The binder in this study covered a patch of PhoB, the response regulator of the bacterial phosphate regulon. The patch is formed by parts of two helices, together with neighbouring loops and strands, and mixes nonpolar side chains with charged ones.

Target sequence: MLKKVFICEDEPAIAKLIKLRLNADGFKDITIFDNGEKLCEHIKGEKPDLLLLDVMIPGIDGMTILKTLKGDDSSKHVKVIMLTALSKEADIVKCLDMGADDYITKPFSPAELSSRVKKILR

Starting design, a 91-residue minibinder: HPRVTRRDIEDFLRRMRRMMEEEGASGDVIREVIDALRRNLEELRGHPEEQNRYILKARFNDVRKAAEKLPDEAFVGFMELLAEFLQRFVN

Predicted complex (target, then binder):
């Protein structure tokens, strides 16, 4: 597949899992960021088709990144799936209100990840 | 009373061990992963107040680091089975 995917996740095992599963699904263009500041600097010059964004990452946090991307005409088209340990209804509603295209609560299975990524990139 | 019993944990560990063996993981890595899993799951079972999203994210780092030594297919299977089992701790 020719889709470009960014992953912002600071836990190496989770980042590895996501990359391995998406590679098996045929997504070859994957870039991993372990820090929100690194992501924000990179995304100024290169936009992905999909960003998998952990809410809780070092540097600029995921909710702030989501708000910034969806509030800017140059990046509001980027699909964003939030990766969140936050499972309370109010937290999920907040992500969706800020423009997240979907969310995945941790812990998640590779099958759940695969299904949601395929759906959003159809 | 916890929803997960010691028997549940040992059944899960047996299933996990079998999967890792079938995917060709070395016995030393399997032992390391299983030992770390047992420690963390028993500790989690004994501390219900630690079964929230923050604690689950931070918990199991040593298990996940050990699991990175697995062959890729065993690692994927490990993460699948662990995610499935951990759902039993989340309300």
């Amino acid at each position: 597949m020719l889709k470009k995917v960014f992953i912002c996740e600071d836990e190496p095992a989770i980042a590895k899992l996501i990359k391995l599963r998406l590679n098996a699904d045929g997504f070859k263009d994957i870039t991993i960021f372990d820090n929100g500041e690194k992501l924000c600097e990179h995304i100024k010059g290169e936009k992905p088709d999909l960003l998998l964004l952990d809410v809780m990452i070092p540097g600029i946090d995921g909710m702030t990144i989501l708000k910034t991307l969806k509030g800017d005409d140059s990046s509001k088209h980027v699909k964003v799936i939030m990766l969140t340990a936050l499972s309370k209804e109010a937290d999920i509603v907040k992500c969706l209100d800020m423009g997240a295209d979907d969310y995945i609560t941790k812990p998640f299975s590779p099958a759940e990840l695969s299904s949601r990524v395929k759906k959003i990139l159809r | 009373h916890p929803r997960v019993t010691r028997r549940d944990i040992e059944d899960f560990l047996r299933r996990m061990r079998r999967m890792m063996e079938e995917e060709g993981a070395s016995g030393d890595v399997i032992r390391e992963v299983i030992d770390a899993l047992r420690r963390n799951l028993e500790e989690l079972r004994g501390h219900p107040e630690e079964q929230n999203r923050y604690i689950l994210k931070a918990r199991f780092n040593d298990v996940r680091k050990a699991a990175e030594k697995l062959p890729d297919e065993a690692f994927v299977g490990f993460m699948e089975l662990l995610a499935e089992f951990l759902q039993r701790f989340v309300n």

Every structure and every effect on binding described here was computed, and none was measured. The starting design could not be placed on the target with confidence. Each step made one replacement in the current lead, the best design up to that point.

## Step 1: E84→R

In terms of predicted binding, E84→R was an improvement over the starting design. The binder now took up a definable position, with R84, in its fourth helix, just grazing the target's S109 and A111. So light a contact hardly explains the gain, although removing an acid near the target's E112 may have helped. This variant became the current lead.

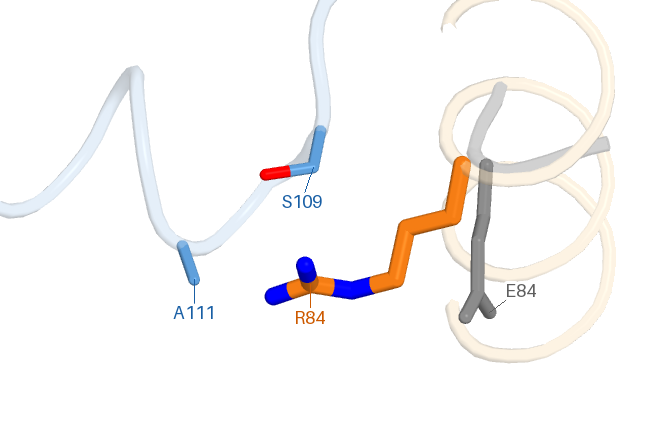
The E84→R replacement beside target S109 and A111, with the old side chain gray, the new one orange and target residues blue. Dashes in these pictures mark polar contacts in a single prediction; a bond that most other predictions lack is treated as absent in the text.

## Step 2: E68→I

Our model suggested that E68→I, in the third helix, enhanced recognition of the target. The glutamate had only brushed the target's P12, A13 and K16, whereas isoleucine rested against P12 and A13, and a backbone hydrogen bond formed with K16. A nonpolar side chain probably suited the proline and alanine better than a charge did. The replacement was carried forward.

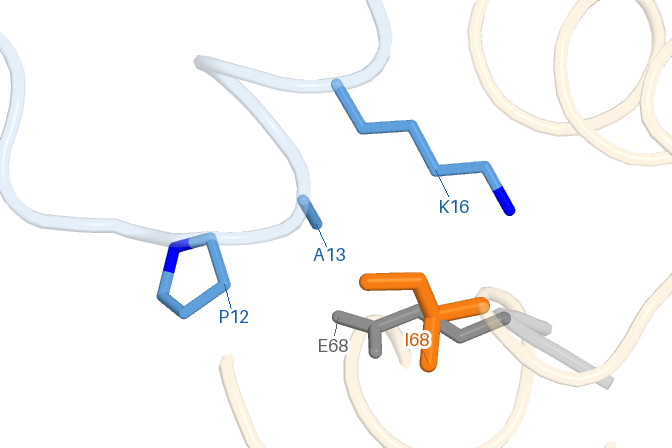
E68→I with target P12, A13 and K16.

## Step 3: D72→F

Following D72→F, the target was expected to be bound far worse than by the current lead. D72, in the fourth helix, had formed a salt bridge with the target's K16 and lain against L20. Phenylalanine met K16, L17 and L20 but could not pair with the lysine's charge. The binder shifted, gaining contacts at target P107 and F108 while losing others at P12, A13 and K16. Added nonpolar contact apparently did not make up for the salt bridge.

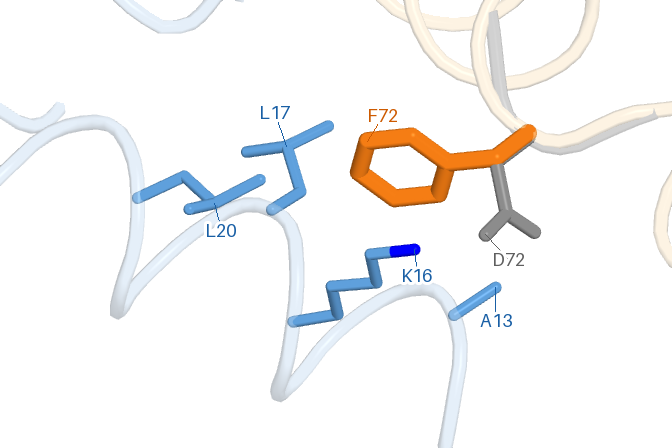
D72→F with target A13, K16, L17 and L20, the old binder laid onto the new pose.

## Step 4: E80→Y

For the E80→Y variant, predicted binding deteriorated sharply. E80, in the fourth helix, had lain against the target's P110, and with tyrosine there the model found no reliable placement for the binder. The rigid ring may have been too bulky for this site.

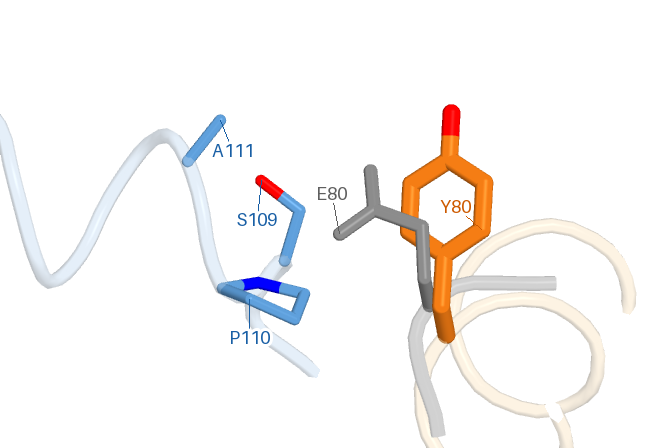
E80→Y with target S109, P110 and A111.

## Step 5: D72→Q

In terms of computed binding, D72→Q was a large setback relative to the current lead. Glutamine is polar but neutral, so it could not reproduce the salt bridge to target K16, and the binder's position became uncertain. Together with the phenylalanine result, this suggested that the negative charge mattered here.

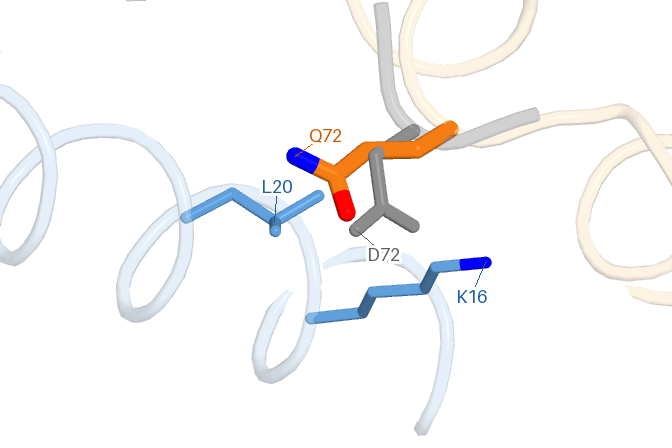
D72→Q with target K16 and L20.

## Step 6: F75→D

The model indicated that F75→D severely hindered recognition of the target. The ring of F75, in the fourth helix, had covered the target's A13, K16, L17 and L20, and the variant had no dependable binding mode. Even with a lysine nearby, a small charged side chain was probably a poor match for this largely hydrophobic surface.

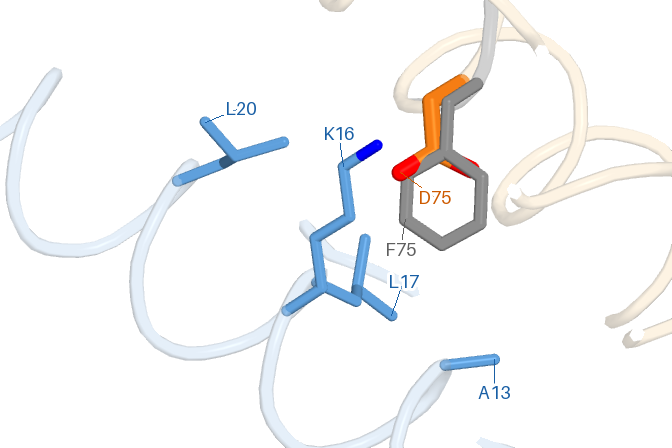
F75→D with target A13, K16, L17 and L20, the variant laid onto the earlier design's pose.

## Step 7: L56→I

After L56→I, the target was predicted to be bound about as well as by the current lead. L56, in the third helix, had only skimmed the target's A85, S87 and K106, and isoleucine made no consistent contact. There seemed to have been little to lose at this stage, and leucine was retained.

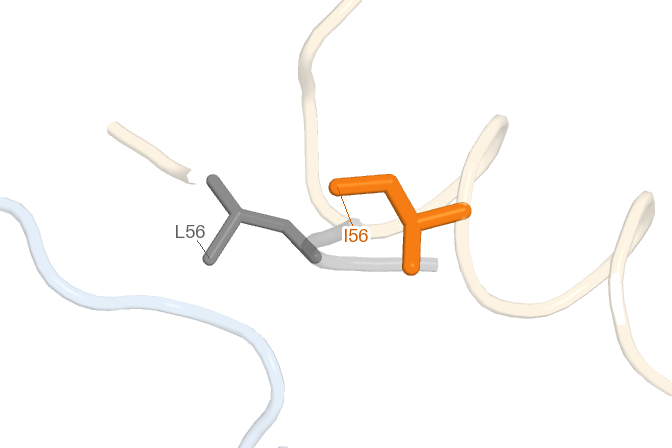
L56→I, the old binder laid onto the new pose, with no target residue close enough to be drawn.

## Step 8: Q87→H

With Q87→H, modelled binding weakened. Q87, in the fourth helix, had hydrogen-bonded to the target's E112 and to the backbone of P107. Histidine kept neither bond, perhaps because its ring lacked the reach and flexibility of glutamine. The binder shifted, so that its R53 hydrogen-bonded to target T105, but its K57 approached the similarly charged target K106.

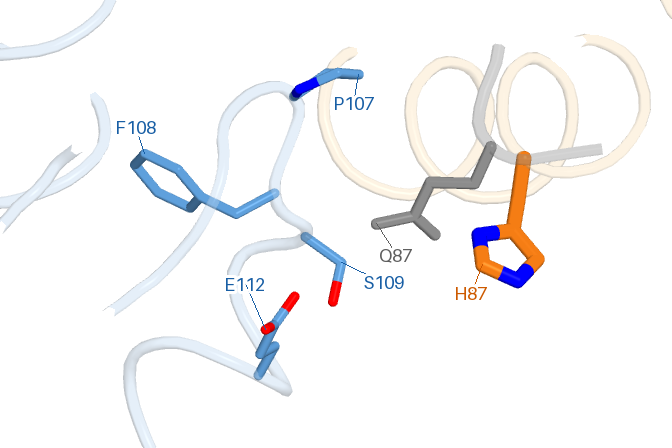
Q87→H with target P107, F108, S109 and E112.

## Step 9: R59→Y

In terms of predicted binding, R59→Y was a large improvement over the current lead. The arginine, in the third helix, had made no lasting contact, whereas tyrosine lay against the target's K106 and P107. An aromatic ring can rest on proline and on the hydrocarbon stem of lysine, without the repulsion an arginine might meet there.

The binder's N52, L56 and F60 also gained contacts with target L86, K106 and I14, respectively. Meanwhile binder R64 left target A13, and I68 lost its contact with P12 and its hydrogen bond to K16. This variant became the current lead.

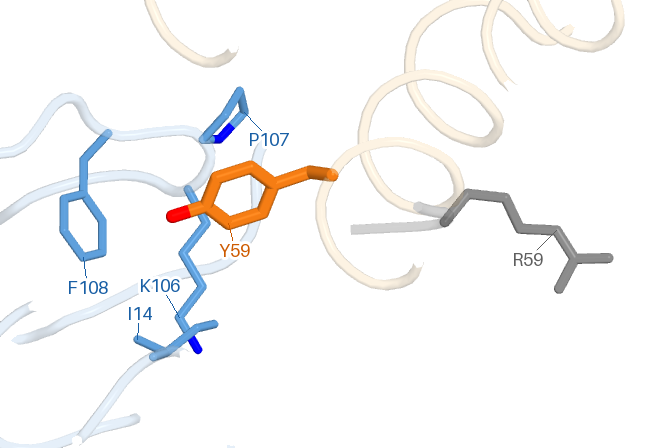
R59→Y with target I14, K106, P107 and F108, the old binder laid onto the new pose.

## Step 10: G77→K

Our model suggested that G77→K, in the fourth helix, greatly impaired recognition. Neither residue touched the target consistently, so direct contacts did not explain the loss. Elsewhere, binder V63 and A67 lost their hold on target A13, I14 and K16, while I68 gained contacts and Y59 hydrogen-bonded to the backbone of target F108. The longer side chain may have altered how the binder's helices sat together.

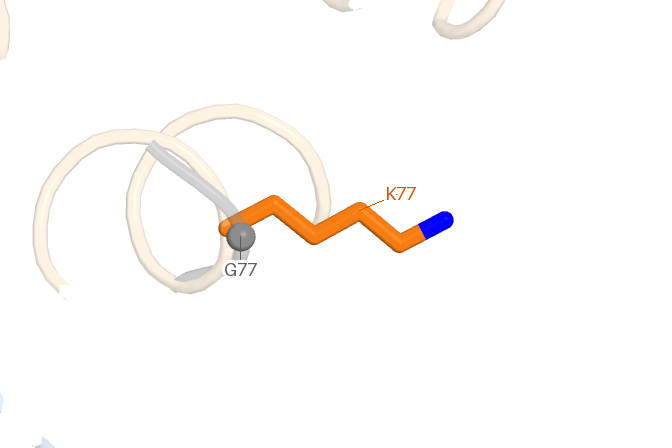
G77→K, with no target residue close enough to be drawn.

## Step 11: A83→I

Following A83→I, the target was expected to be bound much less well than by the current lead. A83, in the fourth helix, had fitted against the target's P107, F108 and S109, and isoleucine kept only the last two. Binder F75 gained a contact with target A13, but N52, I55 and L56 lost theirs with target L86, P107 and K106. The branched side chain probably acted as a wedge where only a methyl group had fitted.

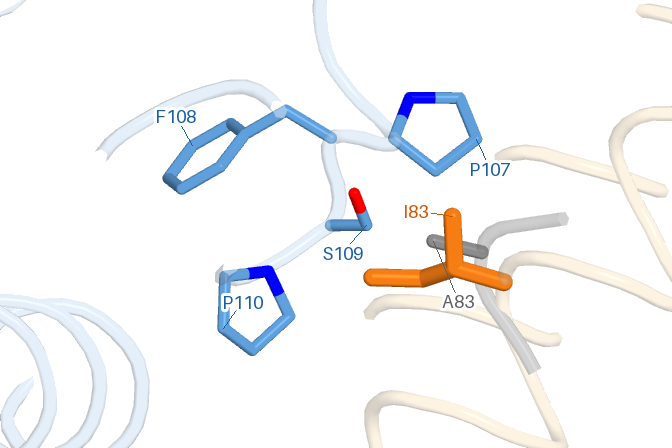
A83→I with target P107, F108, S109 and P110.

## Step 12: F60→Y

For the F60→Y variant, predicted binding stayed essentially unchanged. Both rings, projecting from the third helix, lay against the target's E11, I14 and K106. Tyrosine added a hydrogen bond to K106, which perhaps only repaid the cost of taking its hydroxyl out of water. Phenylalanine was kept.

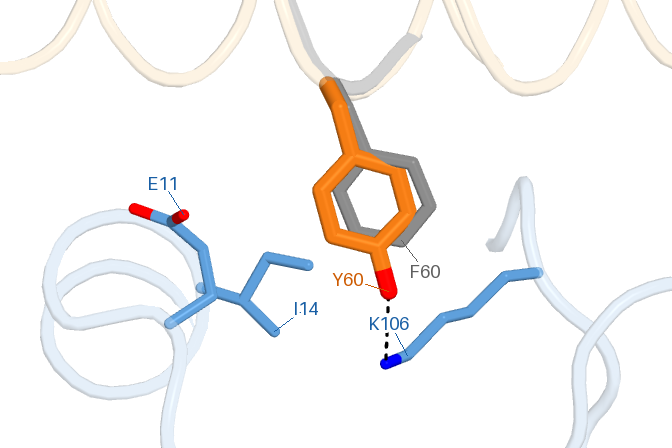
F60→Y with target E11, I14 and K106.

## Step 13: F75→P

In terms of modelled binding, F75→P fell far behind the current lead. The ring's contacts with target K16, L17 and L20 were given up, and the binder could no longer be positioned with confidence. Proline may have distorted the helix, but the similar result with aspartate pointed to a shared cause in the loss of a large hydrophobic side chain.

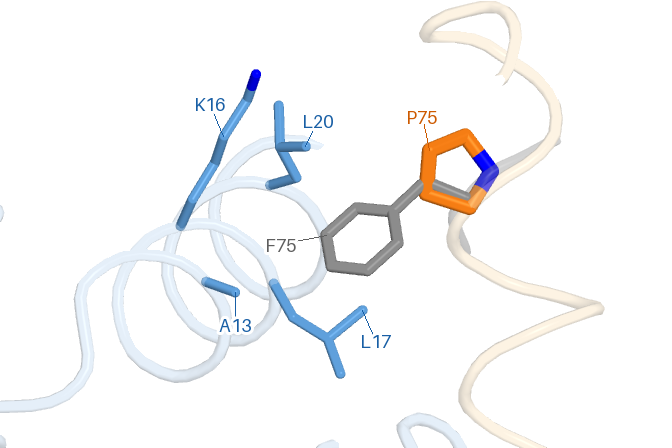
F75→P with target A13, K16, L17 and L20.

## Step 14: Y59→F

The model indicated that Y59→F strongly hindered recognition of the target. Phenylalanine lacks only the hydroxyl, yet it did not maintain tyrosine's contacts with target K106 and P107. An aromatic ring alone therefore seemed insufficient. Y59 showed no hydrogen bond to the target in the current lead, so the contacts left the hydroxyl's role unexplained.

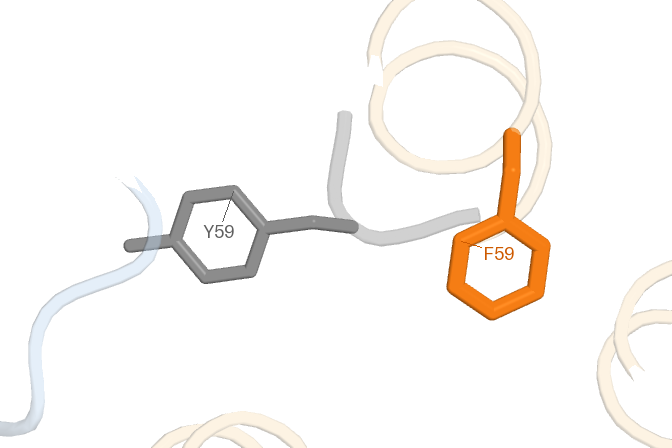
Y59→F, the old binder laid onto the new pose, with no target residue close enough to be drawn.

## Step 15: S26→P

After S26→P, the target was expected to be bound about as well as before. The position lay in a binder loop, where proline is often tolerated, and neither residue engaged the target. The replacement was not adopted.

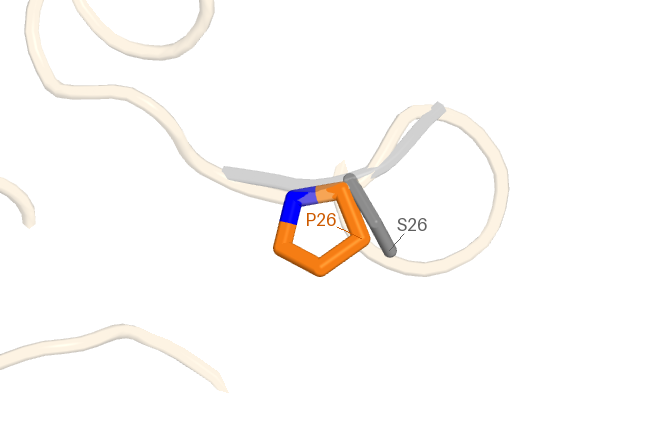
S26→P, with no target residue close enough to be drawn.

## Step 16: N52→Y

With N52→Y, computed binding remained much the same. N52, in the third helix, had rested on the target's L86. Tyrosine instead met target A85 and S87 and hydrogen-bonded to the backbones of A85 and K106, while binder L56 and V90 lost contact with target L86. Gains and losses appeared to cancel, and asparagine stayed.

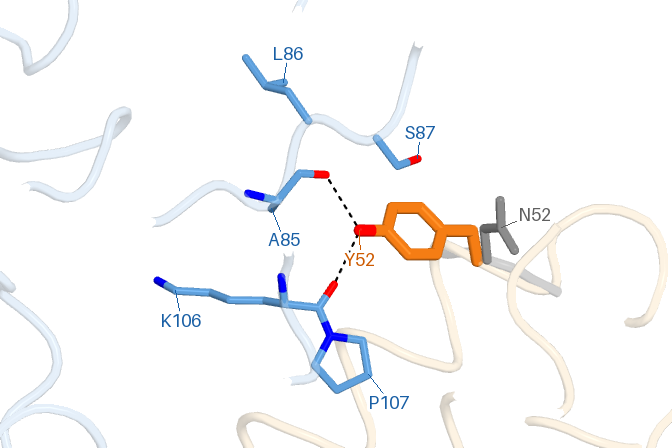
N52→Y with target A85, L86, S87, K106 and P107.

## What the target asked of a binder

The best design overall was that of step 9, carrying E84→R, E68→I and R59→Y. It had a confidently modelled interface and was predicted to bind far better than the starting design.

Final sequence: HPRVTRRDIEDFLRRMRRMMEEEGASGDVIREVIDALRRNLEELRGHPEEQNRYILKAYFNDVRKAAIKLPDEAFVGFMELLARFLQRFVN

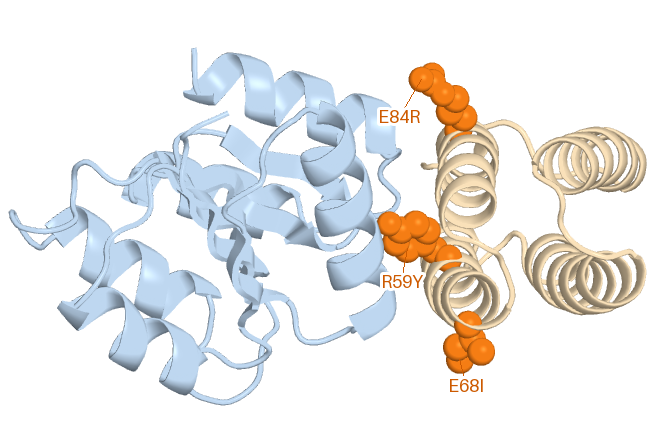
The final complex, with the target pale blue, the binder pale orange and the side chains that differ from the start as orange spheres.

The predictions favored a binder whose third and fourth helices covered the target's nonpolar surface and paired with the charges beside it. On the target helix bearing K16, they favored a large hydrophobic residue at binder position 75, over L17 and L20, and aspartate at 72, opposite the lysine. Along the target's K106–E112 stretch, they favored tyrosine specifically at binder position 59, a small residue at 83 and a hydrogen-bonding glutamine at 87, and they preferred glutamate to tyrosine at 80. Either phenylalanine or tyrosine served at 60.

Binder V63, V76 and M79 added nonpolar contacts, and R64 formed a salt bridge with target E11, though none of these was varied. I68 and R84 each helped when introduced, but neither was among the final interface contacts.

The predictions disfavored neutralizing binder position 72, stripping the ring from 75 or the hydroxyl from 59, placing histidine at 87, and adding bulk at 77, 80 or 83. Extra contacts brought no predicted benefit at 52 or 60, and at 72 they did not compensate for the lost charge pair.